Nanobody design against a bacterial archease domain-containing protein

The target is an archease domain-containing protein from bacteria: MDKDNIDYKIIDHTADIGLEVYGKSKEELFLNAARGMFFLITDTQLIPARNKNRKYYTVNSNASNIEDLLVAWLSELLFIHATEFVIFDDYEIHSLTEQMIKSRAGAIKIKGSPYQVVREIKAITYHNLRIFQDRTGRWQANIVFDI

The starting binder is a nanobody, numbered sequentially along its chain: QVQLVESGGGPVEAGGSLRLSCAASGRTFSIRLMAWFRQAPGKEREFLSVLRVSSGYASIADSVKGRFTMSRDPAKITVYLQMNGLKPEDTAVYYCAAKRSFAAPGVFYPSGYDDWGQGTQVTVSS

Predicted structure:
Amino acid sequence: MDKDNIDYKIIDHTADIGLEVYGKSKEELFLNAARGMFFLITDTQLIPARNKNRKYYTVNSNASNIEDLLVAWLSELLFIHATEFVIFDDYEIHSLTEQMIKSRAGAIKIKGSPYQVVREIKAITYHNLRIFQDRTGRWQANIVFDI
Amino acid sequence: QVQLVESGGGPVEAGGSLRLSCAASGRTFSIRLMAWFRQAPGKEREFLSVLRVSSGYASIADSVKGRFTMSRDPAKITVYLQMNGLKPEDTAVYYCAAKRSFAAPGVFYPSGYDDWGQGTQVTVSS
């Protein structure tokens, strides 16, 4: 470790934010990734309320592998959020393979809701993205977002 | 190195319909979003719709929602704008645009897009 040189300073570029996401299954991992992304957007832990008025969107994605699939799925949610001005708080995964997800996601309009956008996410990145099981059988992913 | 070519414009009577096409060529694998804008005489370019190429999901501006729809040919990078219930105020040059990133800032503004077509004229007579 040679970082003690006080004659100069390395400028660290931290225009990104990340999540470490866990799940007992791949489906739970995907759900928790979406919940985490919208937590970063709203600084609010979103829990579906049974009697909220929601609009439901079909959110299907295909990709060549599970990591690309997670990016594709989160990117679709992010795109709908950004263009329809909604916050997702309810998710139903109907099918998940290594290459395909079929899902339904419920969202509420930002205007008139208790939620506020406090962080703009520009994109989900592929930076160091890996989905793996640890020794206990738990699924894990590290996800980096461009802000 | 992306070329966009719009077609399908022309004169149409009020209440009529037109379908615009935009075909992309060149390095099309880099295209993430495609959009339609229009520019009426003496006005700024107005956002109409944006489509995510990978999924086909389209978002339509409130001003034309219910009358205009955007879609794609899943086999190639070609997008369409179906325009129904046309009004004289829809008279404009219609432009297709492409964006190489998903970055949400700027999708509603012309400056957010990397490549543009030449435009196609739509003229709606009363």

All structures and binding effects described here come from computational prediction, and none was measured in a laboratory.

1. What happens when the binder's CDR3 loop receives Ala104Asn and Phe108His? The predicted effect is strongly negative. In the starting design, which serves as the first reference, Phe108 rests against target Thr83 and Phe85, while Ala104 only grazes target Ala82 and Lys122. The variant cannot be placed on the target with confidence. Both new side chains are more polar and may suit this patch poorly, but their effects cannot be separated.

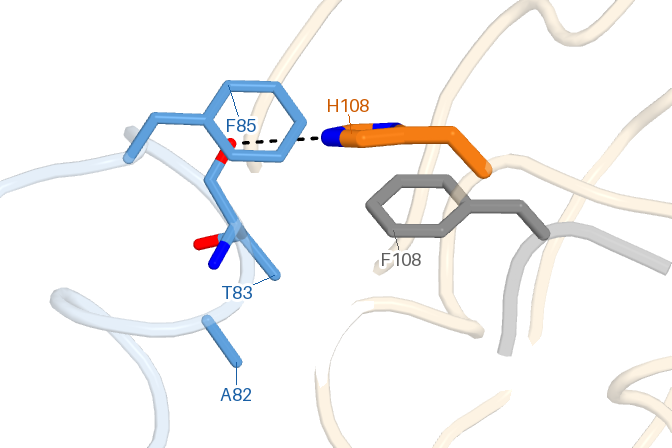
Binder Phe108His with target Ala82, Thr83 and Phe85; in the close-ups, old side chains are gray, new ones orange and target residues blue. Only one of the repeated predictions is pictured each time, with dashes for its possible hydrogen bonds; the description keeps to bonds found in a majority of the models.

2. How does Tyr57His, in the binder's CDR2, fare? By the model, this variant is less likely to bind. Tyr57 lies against Phe79 and Ile80 on a target helix and forms a hydrogen bond with target Glu84. Histidine keeps the packing but loses that bond, perhaps because it is shorter. A new contact between binder Phe102 and target Leu78 apparently does not compensate.

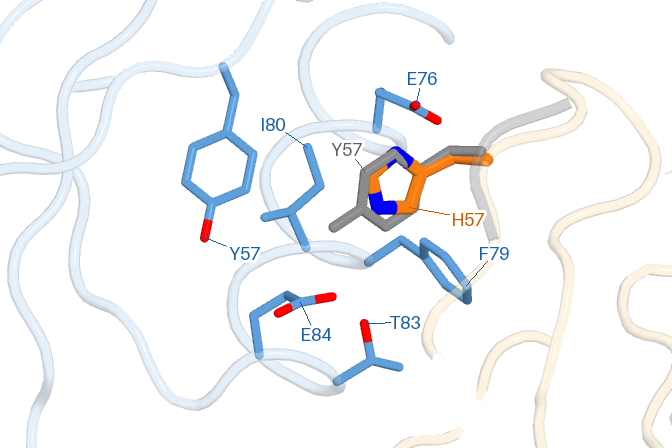
Binder Tyr57His with target Tyr57, Glu76, Phe79, Ile80, Thr83 and Glu84.

3. What does Phe108Asn do in CDR3? It is predicted to be very harmful. The phenyl ring that covers target Thr83 and Phe85 gives way to a small polar amide, and the model no longer finds a reliable binding arrangement. Since this mutation is made alone, it suggests that the ring's nonpolar surface matters to the interface.

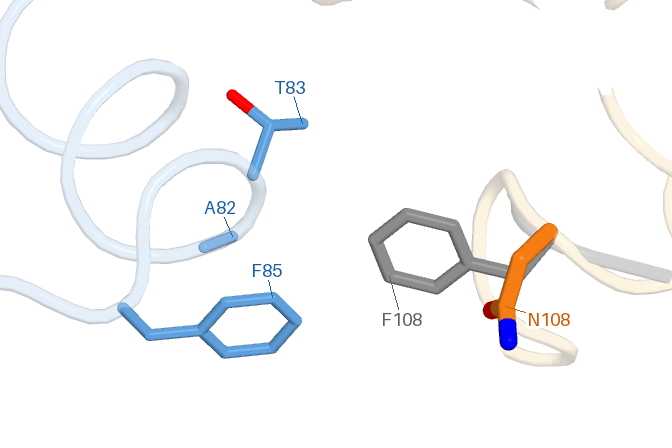
Binder Phe108Asn, laid onto the earlier design's pose, with target Ala82, Thr83 and Phe85.

4. What follows from Leu51Tyr and Arg52Lys together in CDR2? The model makes this variant much less likely to bind. In the reference, Arg52 lies along target Ser75, Glu76 and Phe79 and forms a salt bridge with Glu76, whereas Leu51 hardly reaches Phe79. The variant's placement is too uncertain to read new contacts. Keeping a positive charge at 52 is not enough in this pair, though the bulkier Tyr51 could equally be responsible.

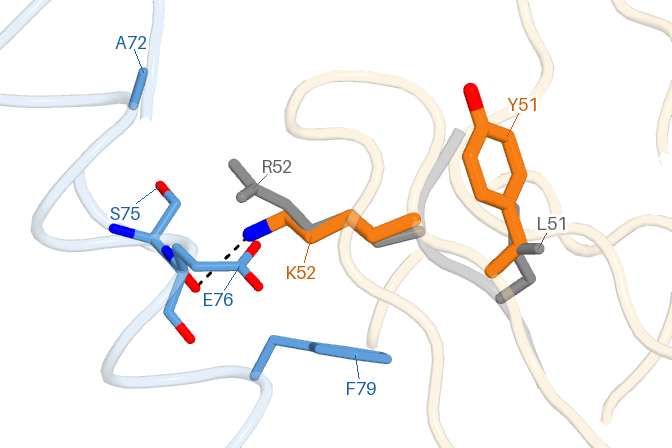
Binder Arg52Lys and Leu51Tyr with target Ala72, Ser75, Glu76 and Phe79.

5. How does CDR2 respond to Ser55Leu and Tyr57Met? The pair has a large negative predicted effect. Ser55 and Tyr57 form hydrogen bonds with target Glu76 and Glu84 respectively, and no dependable complex emerges once they are replaced. Neither leucine nor methionine has a hydroxyl to offer these acidic residues, a plausible cause that cannot be pinned on either mutation alone.

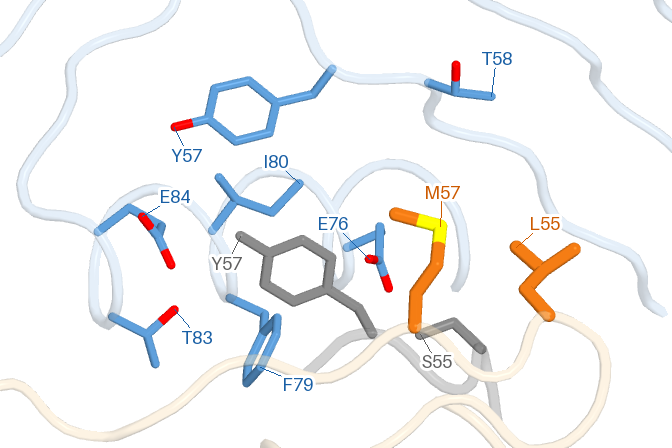
Binder Tyr57Met and Ser55Leu with target Tyr57, Thr58, Glu76, Phe79, Ile80, Thr83 and Glu84.

6. What is the effect of Ser55Arg by itself? It is predicted to do great harm. Arginine could in principle pair with target Glu76, the serine's hydrogen-bond partner, yet the model cannot settle on how this variant docks. The site may need a small side chain more than an opposite charge, especially with binder Arg52 already engaging that glutamate.

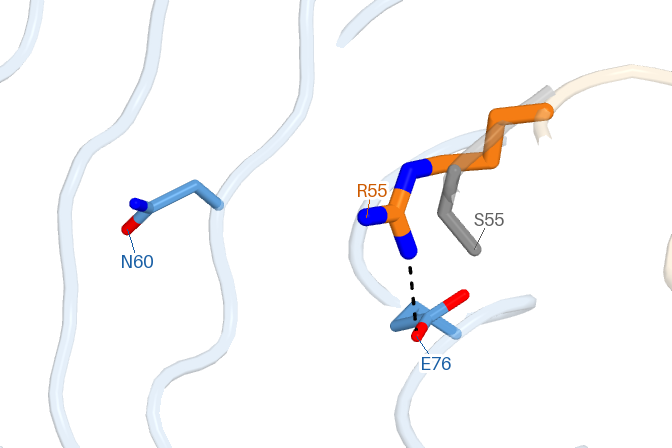
Binder Ser55Arg with target Asn60 and Glu76.

7. What comes of Arg32Leu in CDR1 with Tyr57Arg in CDR2? This variant is more likely to bind, by the model, and becomes the reference. Arg57 keeps the packing on target Phe79 and Ile80 and gives up the bond to Glu84. It now also lies against target Glu76, forms a salt bridge with it, and makes a hydrogen bond to the backbone of target Thr58. Leu32 brushes target Lys122 and Ala123, where Arg32 had no lasting contact.

Elsewhere, binder Ser101 meets target Lys122, and binder Phe102 gains packing on Leu78 and a backbone-to-backbone hydrogen bond with Lys122. Binder Ser59 loses its hydrogen bonds to target Thr83 and Glu84, and Pro105 leaves Glu120. Arginine's long stem and charged tip seem well matched to this part of the helix, but removing a positive charge near Lys122 may also help, so the credit belongs to the pair.

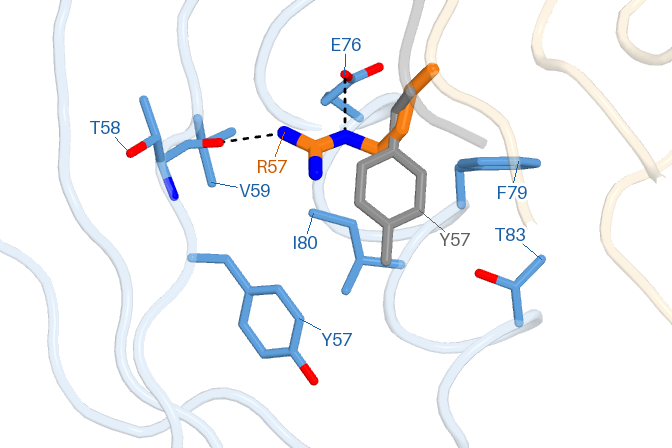
Binder Tyr57Arg with target Tyr57, Thr58, Val59, Glu76, Phe79, Ile80 and Thr83.

8. What do Ser101Ala and Phe102Met do in CDR3? Their predicted effect is negative. Phe102 spans target Ser75, Leu78 and Phe79 on the helix and Lys122 on a strand. Methionine retains only the Phe79 packing and the backbone bond to Lys122. Ala101 loses the serine's contact with Lys122, and binder Ala104 loses a backbone hydrogen bond to target Glu120. A flexible chain probably fills the site less well than a ring, although either mutation may contribute.

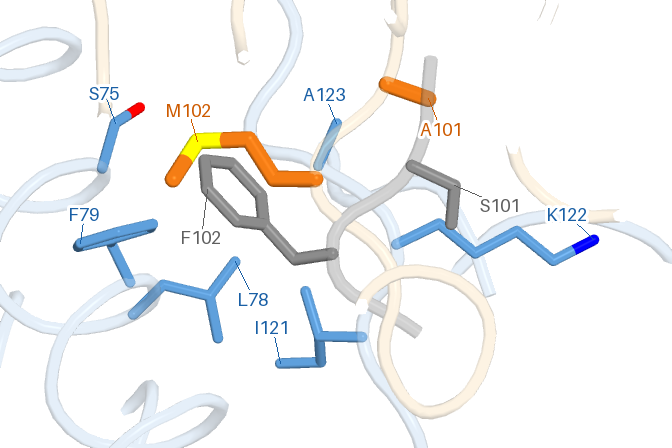
Binder Phe102Met and Ser101Ala with target Ser75, Leu78, Phe79, Ile121, Lys122 and Ala123.

9. How does Arg52Tyr fare in CDR2? Binding becomes far less likely in the model. Tyrosine still sits against target Ser75 and Phe79 and also presses on Glu76, but the salt bridge is gone and no hydrogen bond replaces it. A bulky ring that covers the carboxylate without a polar interaction is probably a poor match.

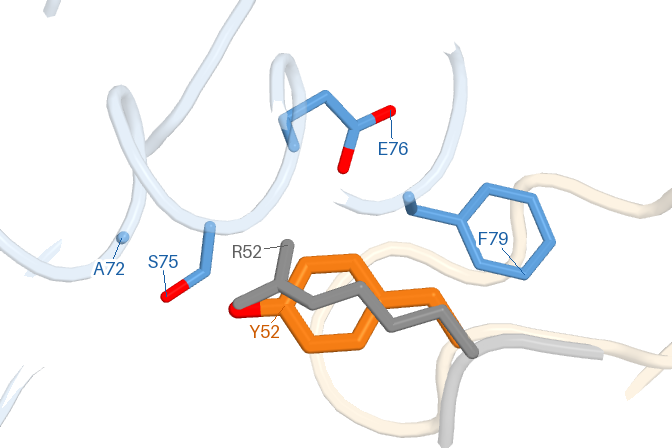
Binder Arg52Tyr with target Ala72, Ser75, Glu76 and Phe79.

10. What does Lys99Arg, near the start of CDR3, bring? It is predicted to be helpful, and this variant becomes the reference. Neither side chain holds a persistent contact with the target. Binder Ala104 gains packing on target Ala82 and loses its backbone bond to Glu120. The loop may be adjusting indirectly, but the contacts do not explain the gain.

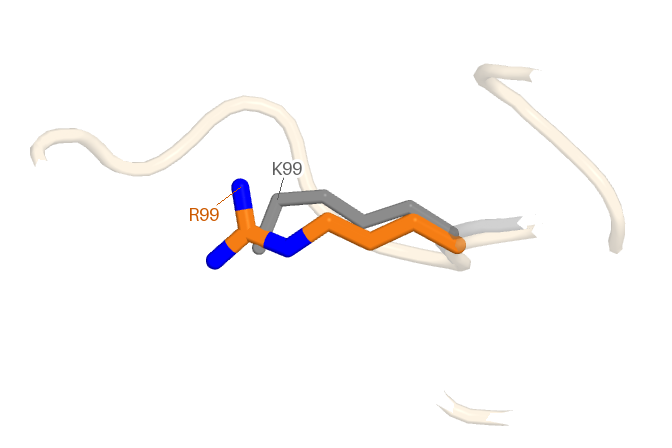
Binder Lys99Arg, with no target residue close enough to be drawn.

11. What happens with Phe102Glu in CDR3? The predicted effect is severely negative. Glutamate only skims target Ser75, Ala82 and Lys122, losing both the ring's broad packing and the backbone bond to Lys122. No salt bridge forms with that lysine. Together with the methionine variant, this suggests a site that favors a broad hydrophobic side chain.

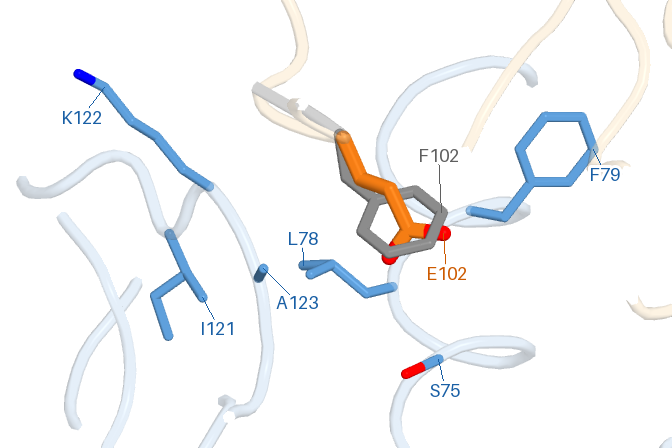
Binder Phe102Glu with target Ser75, Leu78, Phe79, Ile121, Lys122 and Ala123.

12. How does CDR1 respond to Leu33Glu? By the model, the variant is much less likely to bind. Glutamate touches target Phe79 just as leucine does, but presumably pays a price for burying its charge against a nonpolar ring. Binder Arg52 gains packing on target Glu76 and Phe102 on Ala123, while Arg57 loses packing on Glu76 and Ala104 on Ala82. Keeping a contact is not the same as keeping its chemistry.

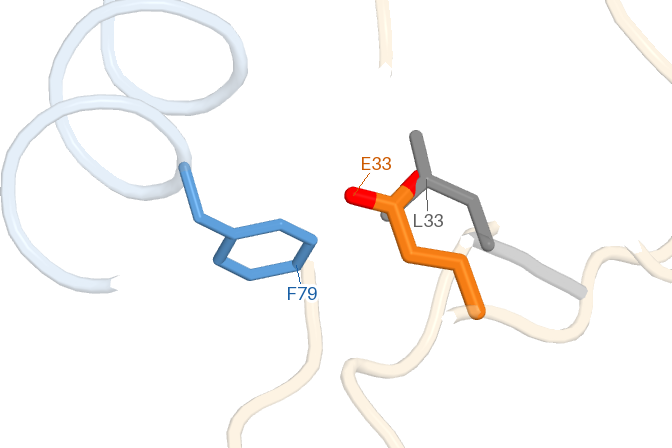
Binder Leu33Glu with target Phe79.

13. What results from Phe108Trp in CDR3? This mutation is predicted to be highly harmful. Both rings lie against target Phe85, so the contacts do not account for the loss. Given the earlier histidine and asparagine variants, the position may need phenylalanine's particular size and shape as well as its nonpolar character.

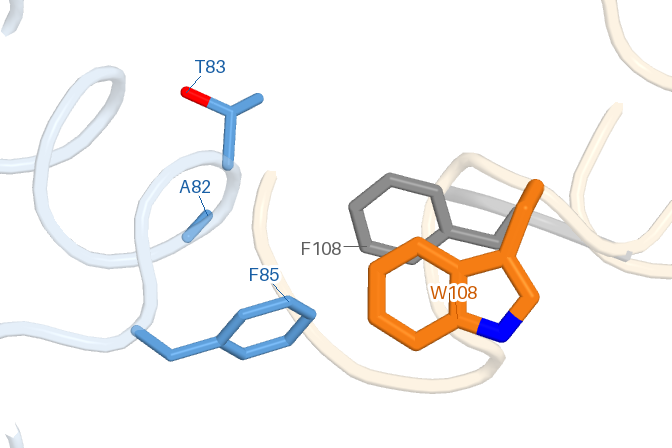
Binder Phe108Trp with target Ala82, Thr83 and Phe85.

14. What does Ser59Asp do in CDR2? It has a strongly negative predicted effect. The serine rests on target Thr83, and with aspartate the position of the binder becomes uncertain. Repulsion from nearby target Glu84 is a reasonable explanation for the difference between these similarly small residues.

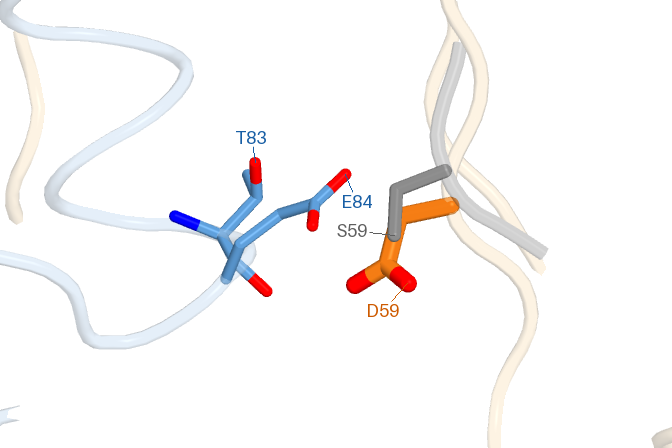
Binder Ser59Asp with target Thr83 and Glu84.

15. And what of its neighbor, Ala58Met? The model finds this variant far less likely to bind. Alanine makes only glancing contact with target Phe79, and methionine makes no sustained contact at all. Binder Arg57 loses its packing on target Glu76, while Ser101 loses its packing and Phe102 its backbone bond with target Lys122. The larger side chain may disturb how the binder's loops are seated.

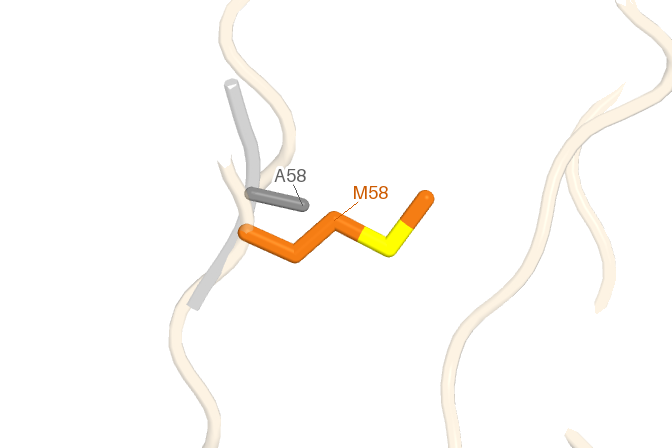
Binder Ala58Met, with no target residue close enough to be drawn.

16. How does Arg52Asn fare in CDR2? The predicted effect is strongly positive, making this variant the reference. Asparagine keeps the packing on target Phe79, drops the contact with Ser75, and replaces the salt bridge to Glu76 with a hydrogen bond. Binder Arg57 already pairs with that glutamate, so a compact neutral donor may relieve crowding and repulsion between the arginines. Unlike the tyrosine tried here, it preserves a polar link to Glu76.

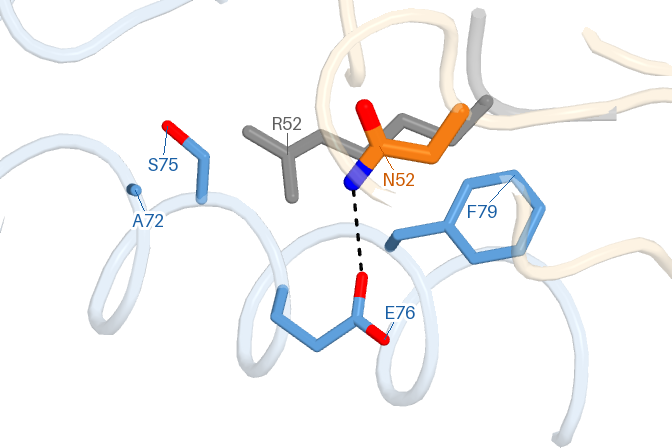
Binder Arg52Asn with target Ala72, Ser75, Glu76 and Phe79.

17. What follows from Leu32Tyr in CDR1 with Ser55Pro in CDR2? The combination is predicted to be harmful. Tyr32 makes firmer contact with target Ala123 than leucine does, but Pro55 merely lies against target Glu76, where serine forms a hydrogen bond. Binder Ala103 also loses its packing on target Lys122. The missing hydroxyl fits the other results at 55, though Tyr32 may share responsibility.

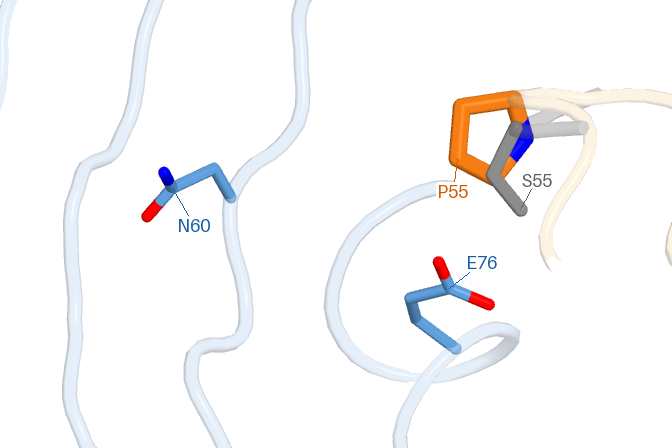
Binder Ser55Pro with target Asn60 and Glu76.

18. What do Ser101Thr and Pro105Phe do in CDR3? Together they are predicted to be harmless, with no clear benefit, so the reference stays. Threonine preserves the serine's contact with target Lys122. Phe105 forms a backbone hydrogen bond to target Glu120, where proline had no stable contact, and binder Ala104 does likewise. Binder Phe102 and Ala103 meanwhile lose their packing on Lys122, so gains and losses may cancel.

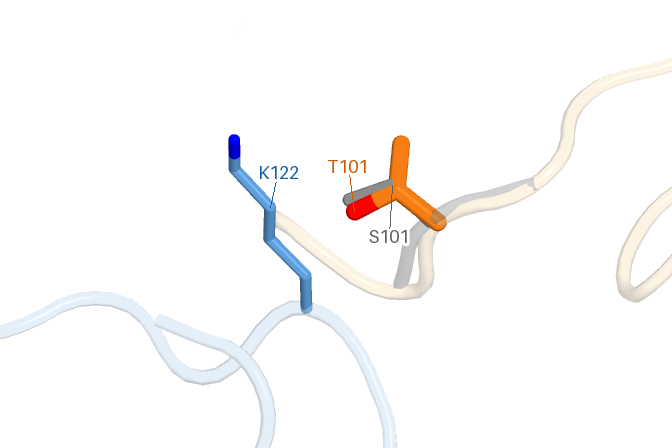
Binder Ser101Thr with target Lys122.

The best design overall is variant 16, which carries Arg32Leu, Arg52Asn, Tyr57Arg and Lys99Arg. Its interface is predicted with confidence, and by the model it is much more likely to bind than the starting nanobody.

Its sequence is: QVQLVESGGGPVEAGGSLRLSCAASGRTFSILLMAWFRQAPGKEREFLSVLNVSSGRASIADSVKGRFTMSRDPAKITVYLQMNGLKPEDTAVYYCAARRSFAAPGVFYPSGYDDWGQGTQVTVSS

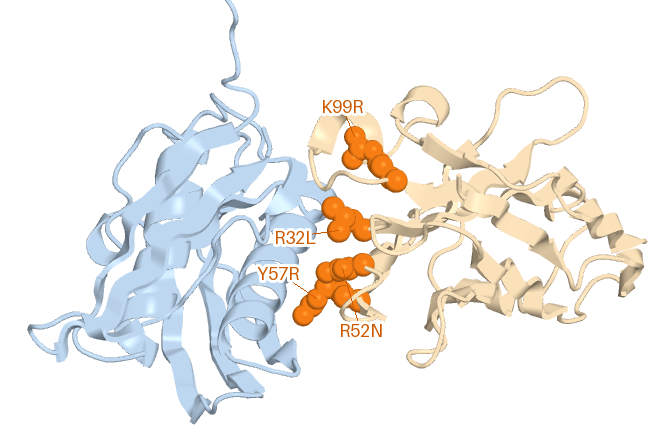
The whole final complex, with the target pale blue, the binder pale orange and side chains that differ from the start as orange spheres.

What does this target want from a binder? The predictions favor nonpolar cover around target Phe79, supplied by binder Leu33, Val50, Phe102 and the stem of Arg57. They favor phenylalanine at 102, bridging the helix and target Lys122 with Ser101 and Ala103 alongside, and at 108, against target Thr83 and Phe85. Around target Glu76, they favor compact hydrogen-bond donors at 52 and 55 with arginine at 57. Small, uncharged residues are favored at 58 and 59. Leu32 and Arg99 are worth keeping, although the first is never tested alone and the second has no clear explanation.

The predictions argue against negative charge at binder positions 33, 59 and 102, bulky replacements at 52, 55 and 58, and exchanging either phenylalanine, even Phe108 for a larger aromatic ring.